Researcher: This site poses a mixed chemical problem: a greasy helical patch that wants nonpolar side chains sits beside a strand edge with free backbone groups, and acidic and basic residues are scattered around both. How does one nanobody satisfy all three? The target is methylated-DNA--protein-cysteine methyltransferase from Streblomastix strix, a member of a family that repairs alkylated DNA.
Target sequence: MKKYAVFDTPIGKLTAEEDNGSITKLRCVDNSGIIESNTQLFDRLRVWLADYFAGKKSTDNIPVKPSGTEFQLEVWDQLQQIKYGETKTYGEIAKNIAKKRGIDKMSAQAVGQASNRNPIALLIPCHRMVGADGIGGYGHGNSGIESKRTLLKLEGHSNL
Starting nanobody: QVQLVESGGGLVQAGGSLRLSCAASGRTSSLLAMGWFRQAPGKEREFVAAIYLKLGTTYYADSVKGRFTISRDNAKNTVYLQMNSLKPEDTAVYYCAAASLIASSFEAPSEYNYWGQGTQVTVSS

This is the structural model for those sequences.
Amino acid sequence: MKKYAVFDTPIGKLTAEEDNGSITKLRCVDNSGIIESNTQLFDRLRVWLADYFAGKKSTDNIPVKPSGTEFQLEVWDQLQQIKYGETKTYGEIAKNIAKKRGIDKMSAQAVGQASNRNPIALLIPCHRMVGADGIGGYGHGNSGIESKRTLLKLEGHSNL
Amino acid sequence: QVQLVESGGGLVQAGGSLRLSCAASGRTSSLLAMGWFRQAPGKEREFVAAIYLKLGTTYYADSVKGRFTISRDNAKNTVYLQMNSLKPEDTAVYYCAAASLIASSFEAPSEYNYWGQGTQVTVSS
């Protein structure tokens, strides 16, 4: 039922997981022993990745279905709304969640921890969430923060 | 439709240096990456180096790390392979290759859409 593909990208070899017609994981993990499948969804993802790493804005809506806690899912939904070439701060995302929940404050640190647990790199664009004073952390790619800097540079952010 | 033309091959003594060039022409805006492969007599074509054209991220075969450097000049649609500390086992035909799709592995020749004619590099002892 679950199917896999590996994509050799500038931020490392990303292993994709597909289940029931949605991407459920896209991350830089050990891919030894992976048996790859050819699927229409993986064909779409291959085109999406090629466009993205060529510096183009991809327009295909690749279906994603991450698994996580209610809070994680809420954070990842906020991340998905950050458009190509834009950024949001941890504090801005925390404020949005607090406002939606009708509470006074939400921890920006908790938002960052949830974002670091994002199972689907690029398609859930956690690299677009940054700190007020700098780039912040990144839990994907072959070199963490340097991978995030690479992605932000690709999207037009040369000062981060 | 992309055409690749290599240049810079030749004969060099061990320990010497050569710089290969590969000029791309045609629909080059569709290219994602370019790289170099080599083929010695009686051997399979093997990966040498690759570069993502937009970002400049580079990859090297273990056998050439620290000796070879791949670079690009996007204004000229050209990639270069600077080969230093050459050894007799580097003797091969060197092929430029280009890809317009994301690969499962940049080391596999089947992942590249376009190929040059090759240029001979001979390293004498």

Modeller: One caution first: structures and binding effects alike are computed, the effects by scoring interfaces that a model generates, and nothing is measured. In the starting model, binder Leu32 (CDR1) and Leu55 (CDR2) cover the greasy patch around target Phe53, and Ile102 (CDR3) reaches target Phe7, Leu49 and Ala50. Binder Ala103 pairs backbone to backbone with target Asp8, on the strand. Tyr52 and Tyr59 (CDR2) hydrogen-bond to the backbones of target Asp8 and Thr9.

Researcher: Start in CDR3, with p.Ser100Gly and p.Leu101Pro together. Both old residues only graze target Ala50. Is the binder improved by this pair?

Modeller: It appears not; predicted binding worsens by a large margin, so the starting design remains the working design. The model finds no reliable placement for Gly100 or Pro101. Glycine loosens a backbone and proline stiffens it, so the loop may no longer hold its shape, though the pair can't be separated.

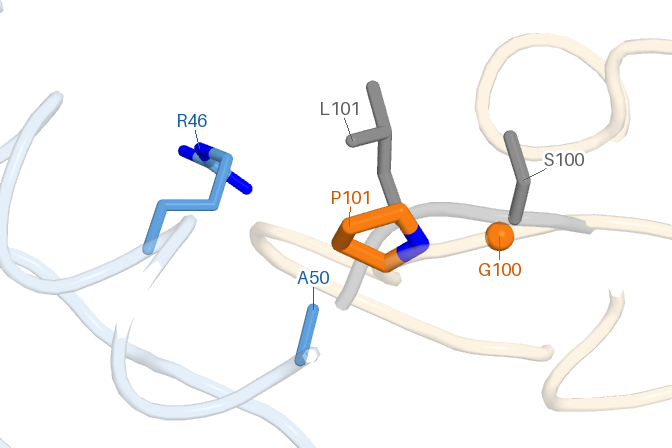
Close-up of p.Ser100Gly and p.Leu101Pro laid onto the earlier design's pose, with the old side chains gray, the new ones orange and target Arg46 and Ala50 blue. Throughout, dashed lines are the polar contacts of just the one model drawn; the text counts only contacts that most of the models share.

Researcher: Next, p.Ser104Arg alone. Ser104, also in CDR3, hydrogen-bonds through its side chain to the backbone of target Val6. Does the swap strengthen how the binder holds the target?

Modeller: Yes, it plainly strengthens predicted binding, and Arg104 joins the working design. The arginine forms a salt bridge with target Glu36, hydrogen-bonds to Asn38 and the backbone of Ser37, and lies against Ala5 and Phe7. Nearby, binder Leu101 now packs on target Arg46, and binder Glu111 forms a salt bridge with it. A long, positive side chain probably suits this acidic, polar corner better than a short serine.

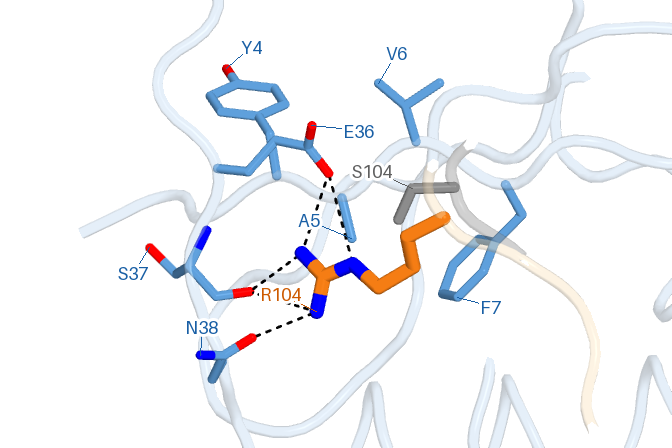
Close-up of p.Ser104Arg with target Tyr4, Ala5, Val6, Phe7, Glu36, Ser37 and Asn38.

Researcher: Now p.Ser29Tyr in CDR1 with p.Thr57Phe in CDR2. Ser29 lightly touches target Lys56, and Thr57 packs on target Pro10. What is the net effect on binding?

Modeller: A large net loss in predicted binding; Ser29 and Thr57 stay. Yet Tyr29 still brushes Lys56, and Phe57 keeps Pro10 while adding Thr150. The contacts don't explain the drop, and the pair doesn't show which swap is responsible.

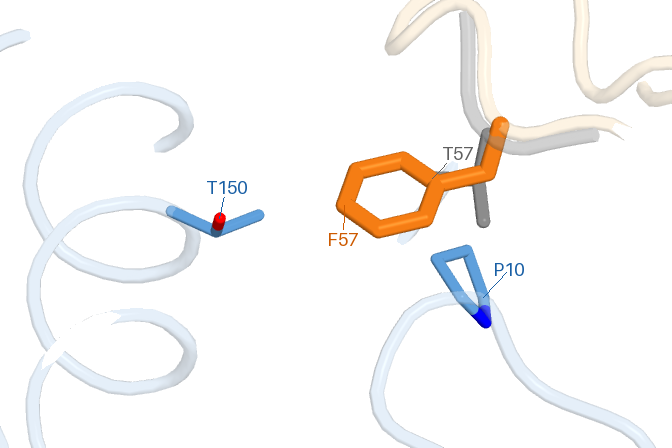
Close-up of p.Thr57Phe with target Pro10 and Thr150.

Researcher: Back to CDR3: p.Ala103Gly with p.Ser105Asp. Ala103 makes the backbone pairing with target Asp8, and Ser105 sits lightly against that same aspartate. How would binding shift?

Modeller: It would likely weaken, and by a lot, so the working design is unchanged. Gly103 keeps the backbone pairing, but Asp105 brings a second negative charge close to Asp8, and binder Ile102 and Arg104 both lose their packing on target Phe7. Repulsion between the two acids may contribute, though the glycine could matter as much.

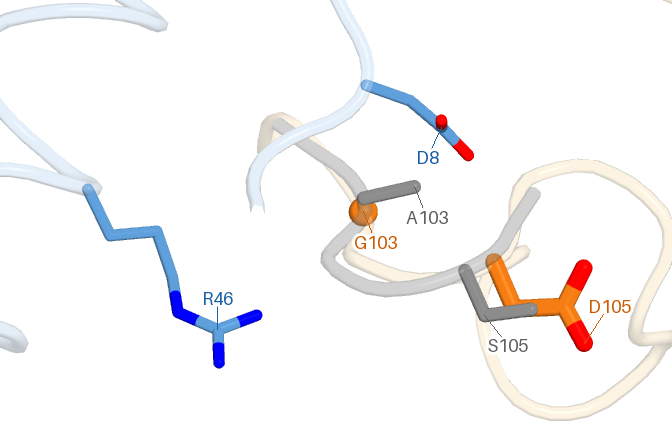
Close-up of p.Ala103Gly and p.Ser105Asp with target Asp8 and Arg46.

Researcher: Then p.Ser105Asp again, this time with p.Phe106Lys. Phe106 packs on target Asp8 and hydrogen-bonds to it through its own backbone. Before I put this mutant on the order sheet, tell me: does it hurt binding?

Modeller: No, it's predicted to help, by a plain margin, and both swaps enter the working design. Lys106 keeps Phe106's contacts and adds a salt bridge with Asp8. Asp105 still sits near that aspartate, so the new positive charge may offset the crowding of negative ones. Binder Lys54 loses its packing on target Leu154.

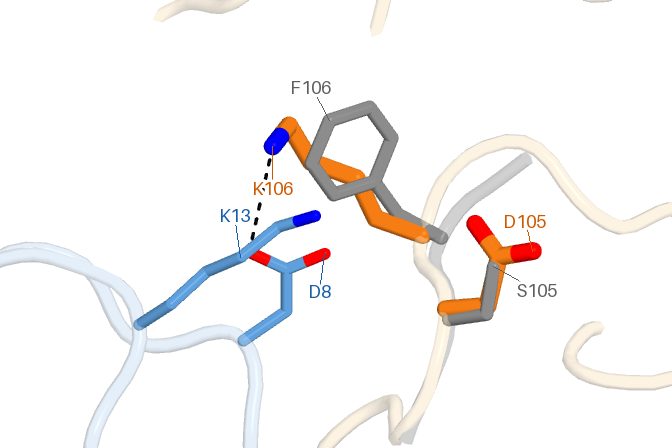
Close-up of p.Ser105Asp and p.Phe106Lys with target Asp8 and Lys13.

Researcher: Consider p.Leu55Ile with p.Arg104Ser. Leu55 packs on target Pro10, Thr150 and Leu154; Arg104 holds Glu36, Ser37, Asn38 and Phe7. Is the working design improved?

Modeller: It appears not; predicted binding is plainly worse, and neither swap is kept. Ile55 still covers Pro10 and Thr150 and picks up Phe53, but misses Leu154. Ser104 merely skims Val6, Asp8 and Glu36, and binder Glu111 loses its salt bridge with target Arg46. Losing Arg104's charge is a likely cost, though Ile55 may share the blame.

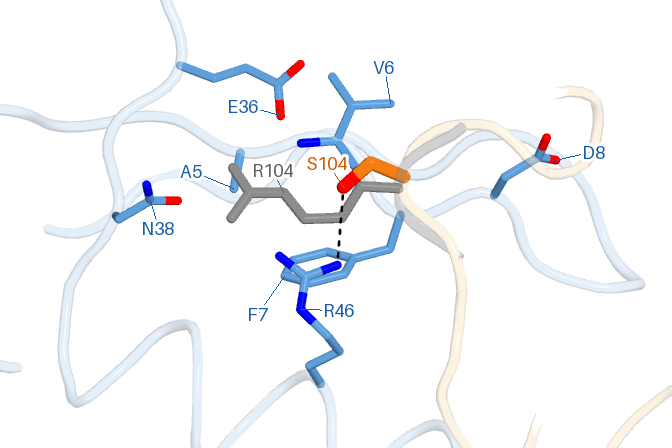
Close-up of p.Arg104Ser with target Ala5, Val6, Phe7, Asp8, Glu36, Asn38 and Arg46.

Researcher: What about p.Ile102Trp with p.Arg104Met? Ile102 packs on target Phe7, Thr9, Arg46 and Leu49, and its backbone hydrogen-bonds to Arg46. Arg104 keeps the contacts we just covered. Does this mutant strengthen the hold?

Modeller: No, predicted binding gets much weaker, and the working design stands. Neither new residue has a dependable placement. Tryptophan is much bulkier than isoleucine, and methionine can't replace arginine's charge; either change could be at fault.

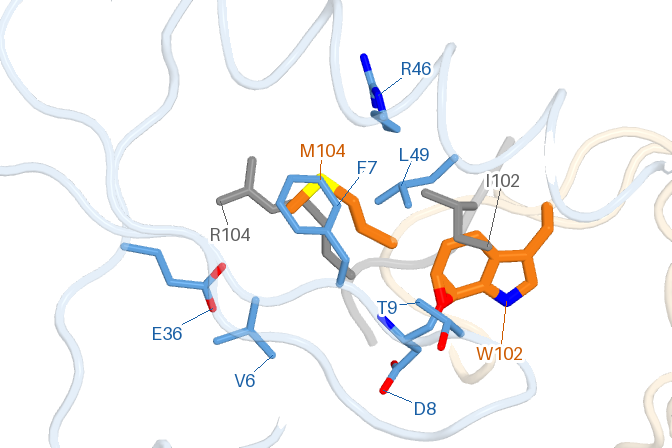
Close-up of p.Ile102Trp and p.Arg104Met with target Val6, Phe7, Asp8, Thr9, Glu36, Arg46 and Leu49.

Researcher: And p.Arg104Gly with p.Lys106Ile? Arg104 pairs with target Glu36, and Lys106 with target Asp8. What is the net effect?

Modeller: A large net loss in predicted binding, so Arg104 and Lys106 remain. The model can't place the altered positions with confidence. The mutant gives up both positive charges that face target acids, which probably matters, but their separate shares are unknown.

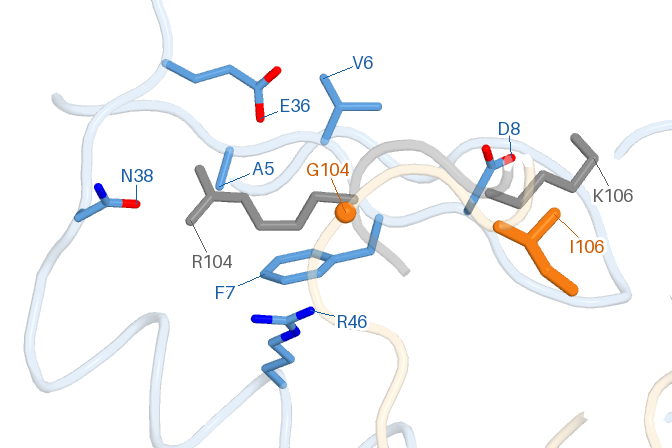
Close-up of p.Arg104Gly and p.Lys106Ile laid onto the earlier design's pose, with target Ala5, Val6, Phe7, Asp8, Glu36, Asn38 and Arg46.

Researcher: Next, p.Ser29Tyr returns, now with p.Ala103Tyr. Ser29 grazes target Lys56; Ala103 pairs through its backbone with target Asp8. How would binding shift if the binder took on both?

Modeller: It would probably strengthen, by a large margin, and both tyrosines join the working design. Tyr29's backbone now hydrogen-bonds to Lys56, and Tyr103 keeps the pairing with Asp8. Elsewhere, binder Tyr59 gains a side-chain hydrogen bond to Asp8 and packs on it, while Lys54 trades Gly55 for Leu154. Lys106 no longer packs on Asp8. Tyr103 shows no side-chain contact, so any benefit from its ring is unexplained, and the pair leaves the credit undivided.

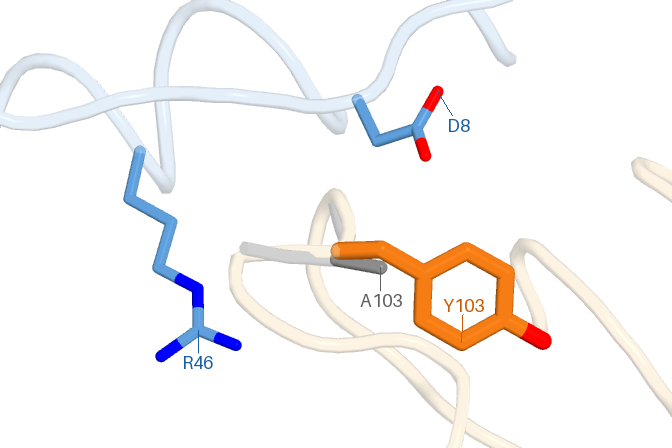
Close-up of p.Ala103Tyr with target Asp8 and Arg46.

Researcher: That puts Tyr59 in play. It hydrogen-bonds to target Asp8 and to the backbone of Thr9, and packs on Asp8. Before I put p.Tyr59Ser on the order sheet, tell me: does it hurt binding?

Modeller: Yes, predicted binding suffers badly, and Tyr59 stays. Ser59 has no steady contact with the target. Binder Lys106 packs on Asp8 again, but Ile102 loses Phe53. Since this is a single swap, the loss belongs to it: serine is probably too small to replace tyrosine's reach and aromatic surface.

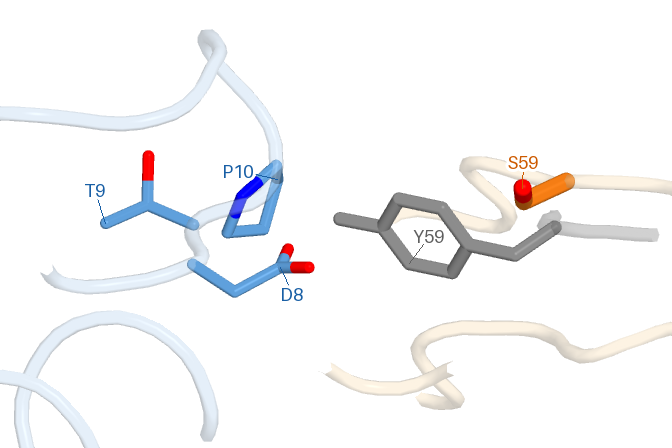
Close-up of p.Tyr59Ser with target Asp8, Thr9 and Pro10.

Researcher: Another single swap, p.Glu111Arg, late in CDR3. Glu111 forms a salt bridge with target Arg46. Is the binder improved?

Modeller: It appears not; predicted binding falls sharply, and Glu111 is retained. Arg111 finds no steady partner. Contacts from binder Tyr52 to Thr9, Thr57 to Pro10 and Tyr59 to Asp8 also go. The likely reason is charge: an attractive pair becomes two positives.

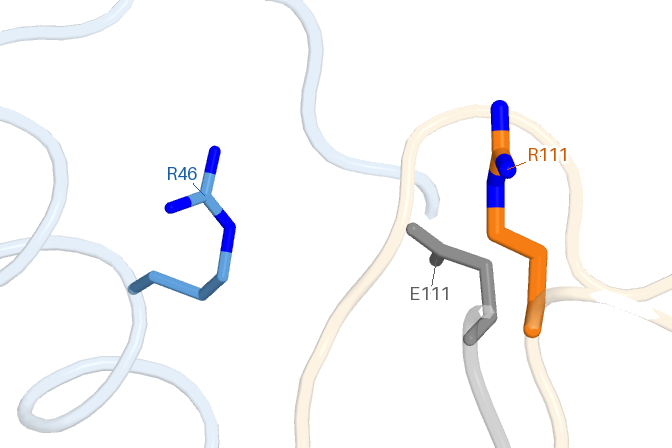
Close-up of p.Glu111Arg with target Arg46.

Researcher: Try p.Ile102Leu with p.Lys106Thr. Ile102 packs on target Phe7, Thr9, Arg46, Leu49 and Phe53, with its backbone bonded to Arg46. Lys106 has its salt bridge with Asp8, but sits near target Lys13, a like charge. Does this mutant strengthen the hold?

Modeller: No, predicted binding gets far weaker, and the working design is unchanged. Leu102 only grazes Asp8 and Arg46. Thr106 does hydrogen-bond to Asp8, but carries no charge, and binder Tyr59 loses its own bond there. The lost greasy contacts at 102 probably count, though the pair isn't separable.

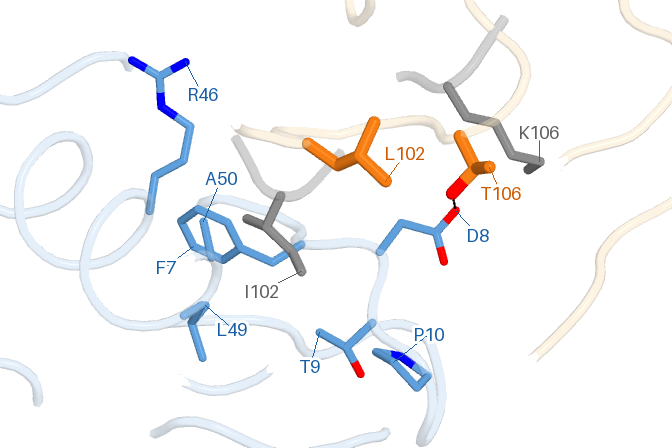
Close-up of p.Ile102Leu and p.Lys106Thr with target Phe7, Asp8, Thr9, Pro10, Arg46, Leu49 and Ala50.

Researcher: Now p.Tyr29Phe alone. Tyr29 meets target Lys56 through a backbone hydrogen bond. What is the net effect?

Modeller: No net effect to speak of in the predictions, so Tyr29 is kept. Phe29 merely brushes Lys56, without the hydrogen bond, while binder Arg104 gains packing on target Ala5. The tyrosine's hydroxyl had no listed contact, so losing it probably costs little.

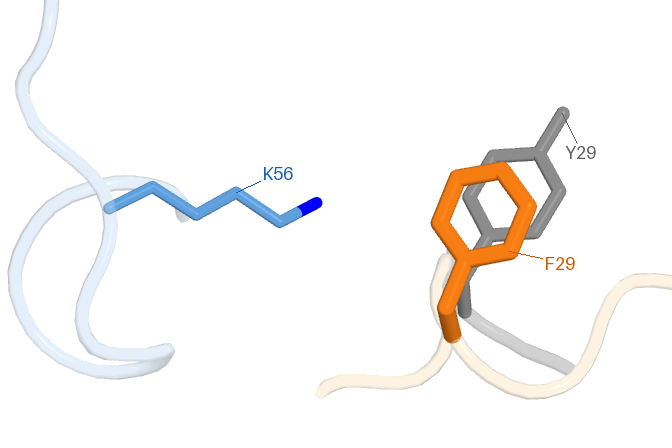
Close-up of p.Tyr29Phe with target Lys56.

Researcher: Then p.Lys54His with p.Tyr59Lys, both in CDR2. Lys54 packs on target Ala54 and Leu154; Tyr59 holds Asp8 and Thr9. How would binding shift?

Modeller: It would likely weaken, by a large margin, and both old residues stay. The binder settles in a different pose, and neither His54 nor Lys59 keeps a steady contact. Lysine lacks tyrosine's aromatic ring, which may be part of it, but the altered pose blurs any finer reading.

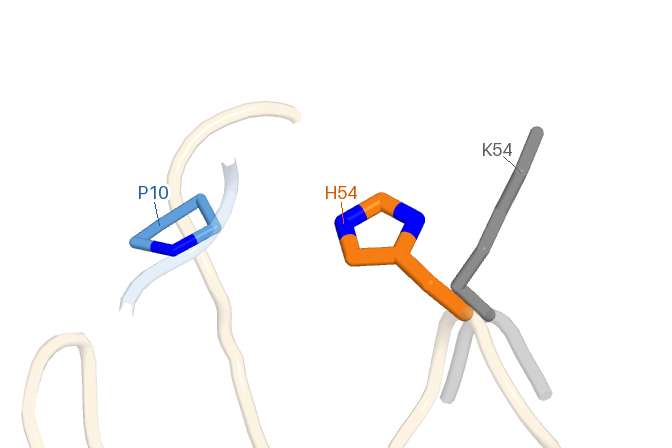
Close-up of p.Lys54His, the old binder laid onto the new pose, with target Pro10.

Researcher: Last, p.Tyr103Ala with p.Arg104Ser. Tyr103 pairs with Asp8 through its backbone; Arg104 holds Glu36, Ser37 and Asn38 and packs on Phe7 and Arg46. Before I put it on the order sheet, tell me: does it hurt binding?

Modeller: Yes, predicted binding suffers heavily, and neither swap is adopted. Ala103 keeps the backbone pairing. Ser104 bonds to the backbone of Val6 and to Arg46, but can't replace the salt bridge with Glu36. Binder Tyr59 also loses its contacts with Asp8. The missing positive charge is a probable cause, with Ala103's share unknown.

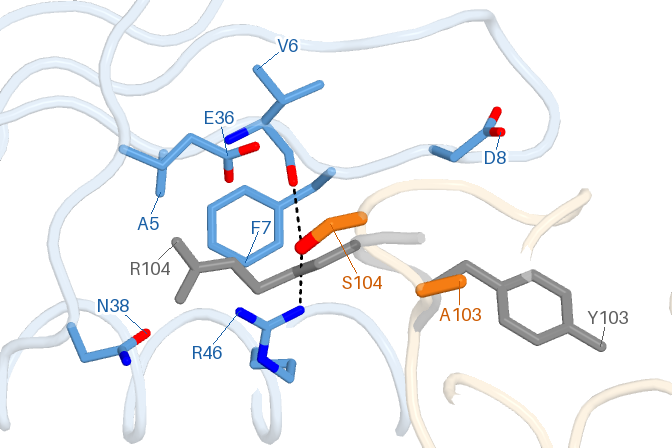
Close-up of p.Tyr103Ala and p.Arg104Ser with target Ala5, Val6, Phe7, Asp8, Glu36, Asn38 and Arg46.

Researcher: So which design comes out best?

Modeller: The one carrying Tyr29, Tyr103, Arg104, Asp105 and Lys106, predicted to bind far better than the start.
Final nanobody: QVQLVESGGGLVQAGGSLRLSCAASGRTYSLLAMGWFRQAPGKEREFVAAIYLKLGTTYYADSVKGRFTISRDNAKNTVYLQMNSLKPEDTAVYYCAAASLIYRDKEAPSEYNYWGQGTQVTVSS

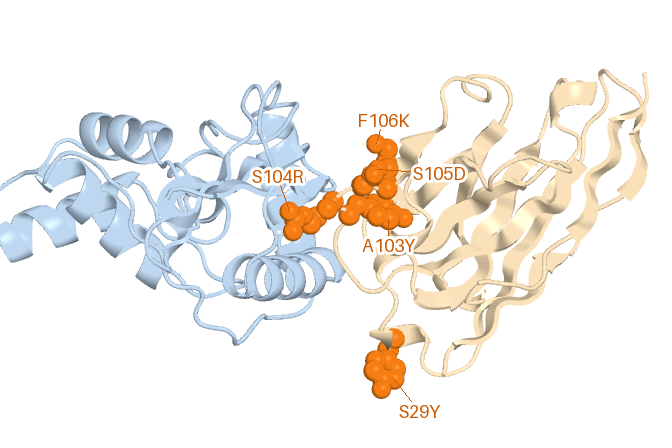
The whole final complex, with the target pale blue, the binder pale orange and the side chains that differ from the start as orange spheres.

Researcher: What does this target want from a binder?

Modeller: The predictions favor matching each kind of surface with its own chemistry. Position 104 wants a long, positive side chain for Glu36: gaining arginine helps on its own, and every mutant that gives it up does worse, though always alongside another swap. Position 111 wants a negative charge facing Arg46, and 59 wants tyrosine beside Asp8 and Thr9; single swaps support both. Lysine at 106 suits Asp8, but its evidence always comes from pairs.

For the greasy patch, keep Leu32 and Leu55, and keep isoleucine at 102, where both tryptophan and leucine appear in much weaker mutants. Position 103 meets Asp8 through its backbone, so its side chain's role stays open. At 29, tyrosine and phenylalanine look equivalent.

Avoid placing positive charge against Arg46 or stripping it from beside Glu36 and Asp8. Be wary of glycine and proline at 100 and 101. Treat Asp105 as tolerated beside Lys106, not as proven helpful.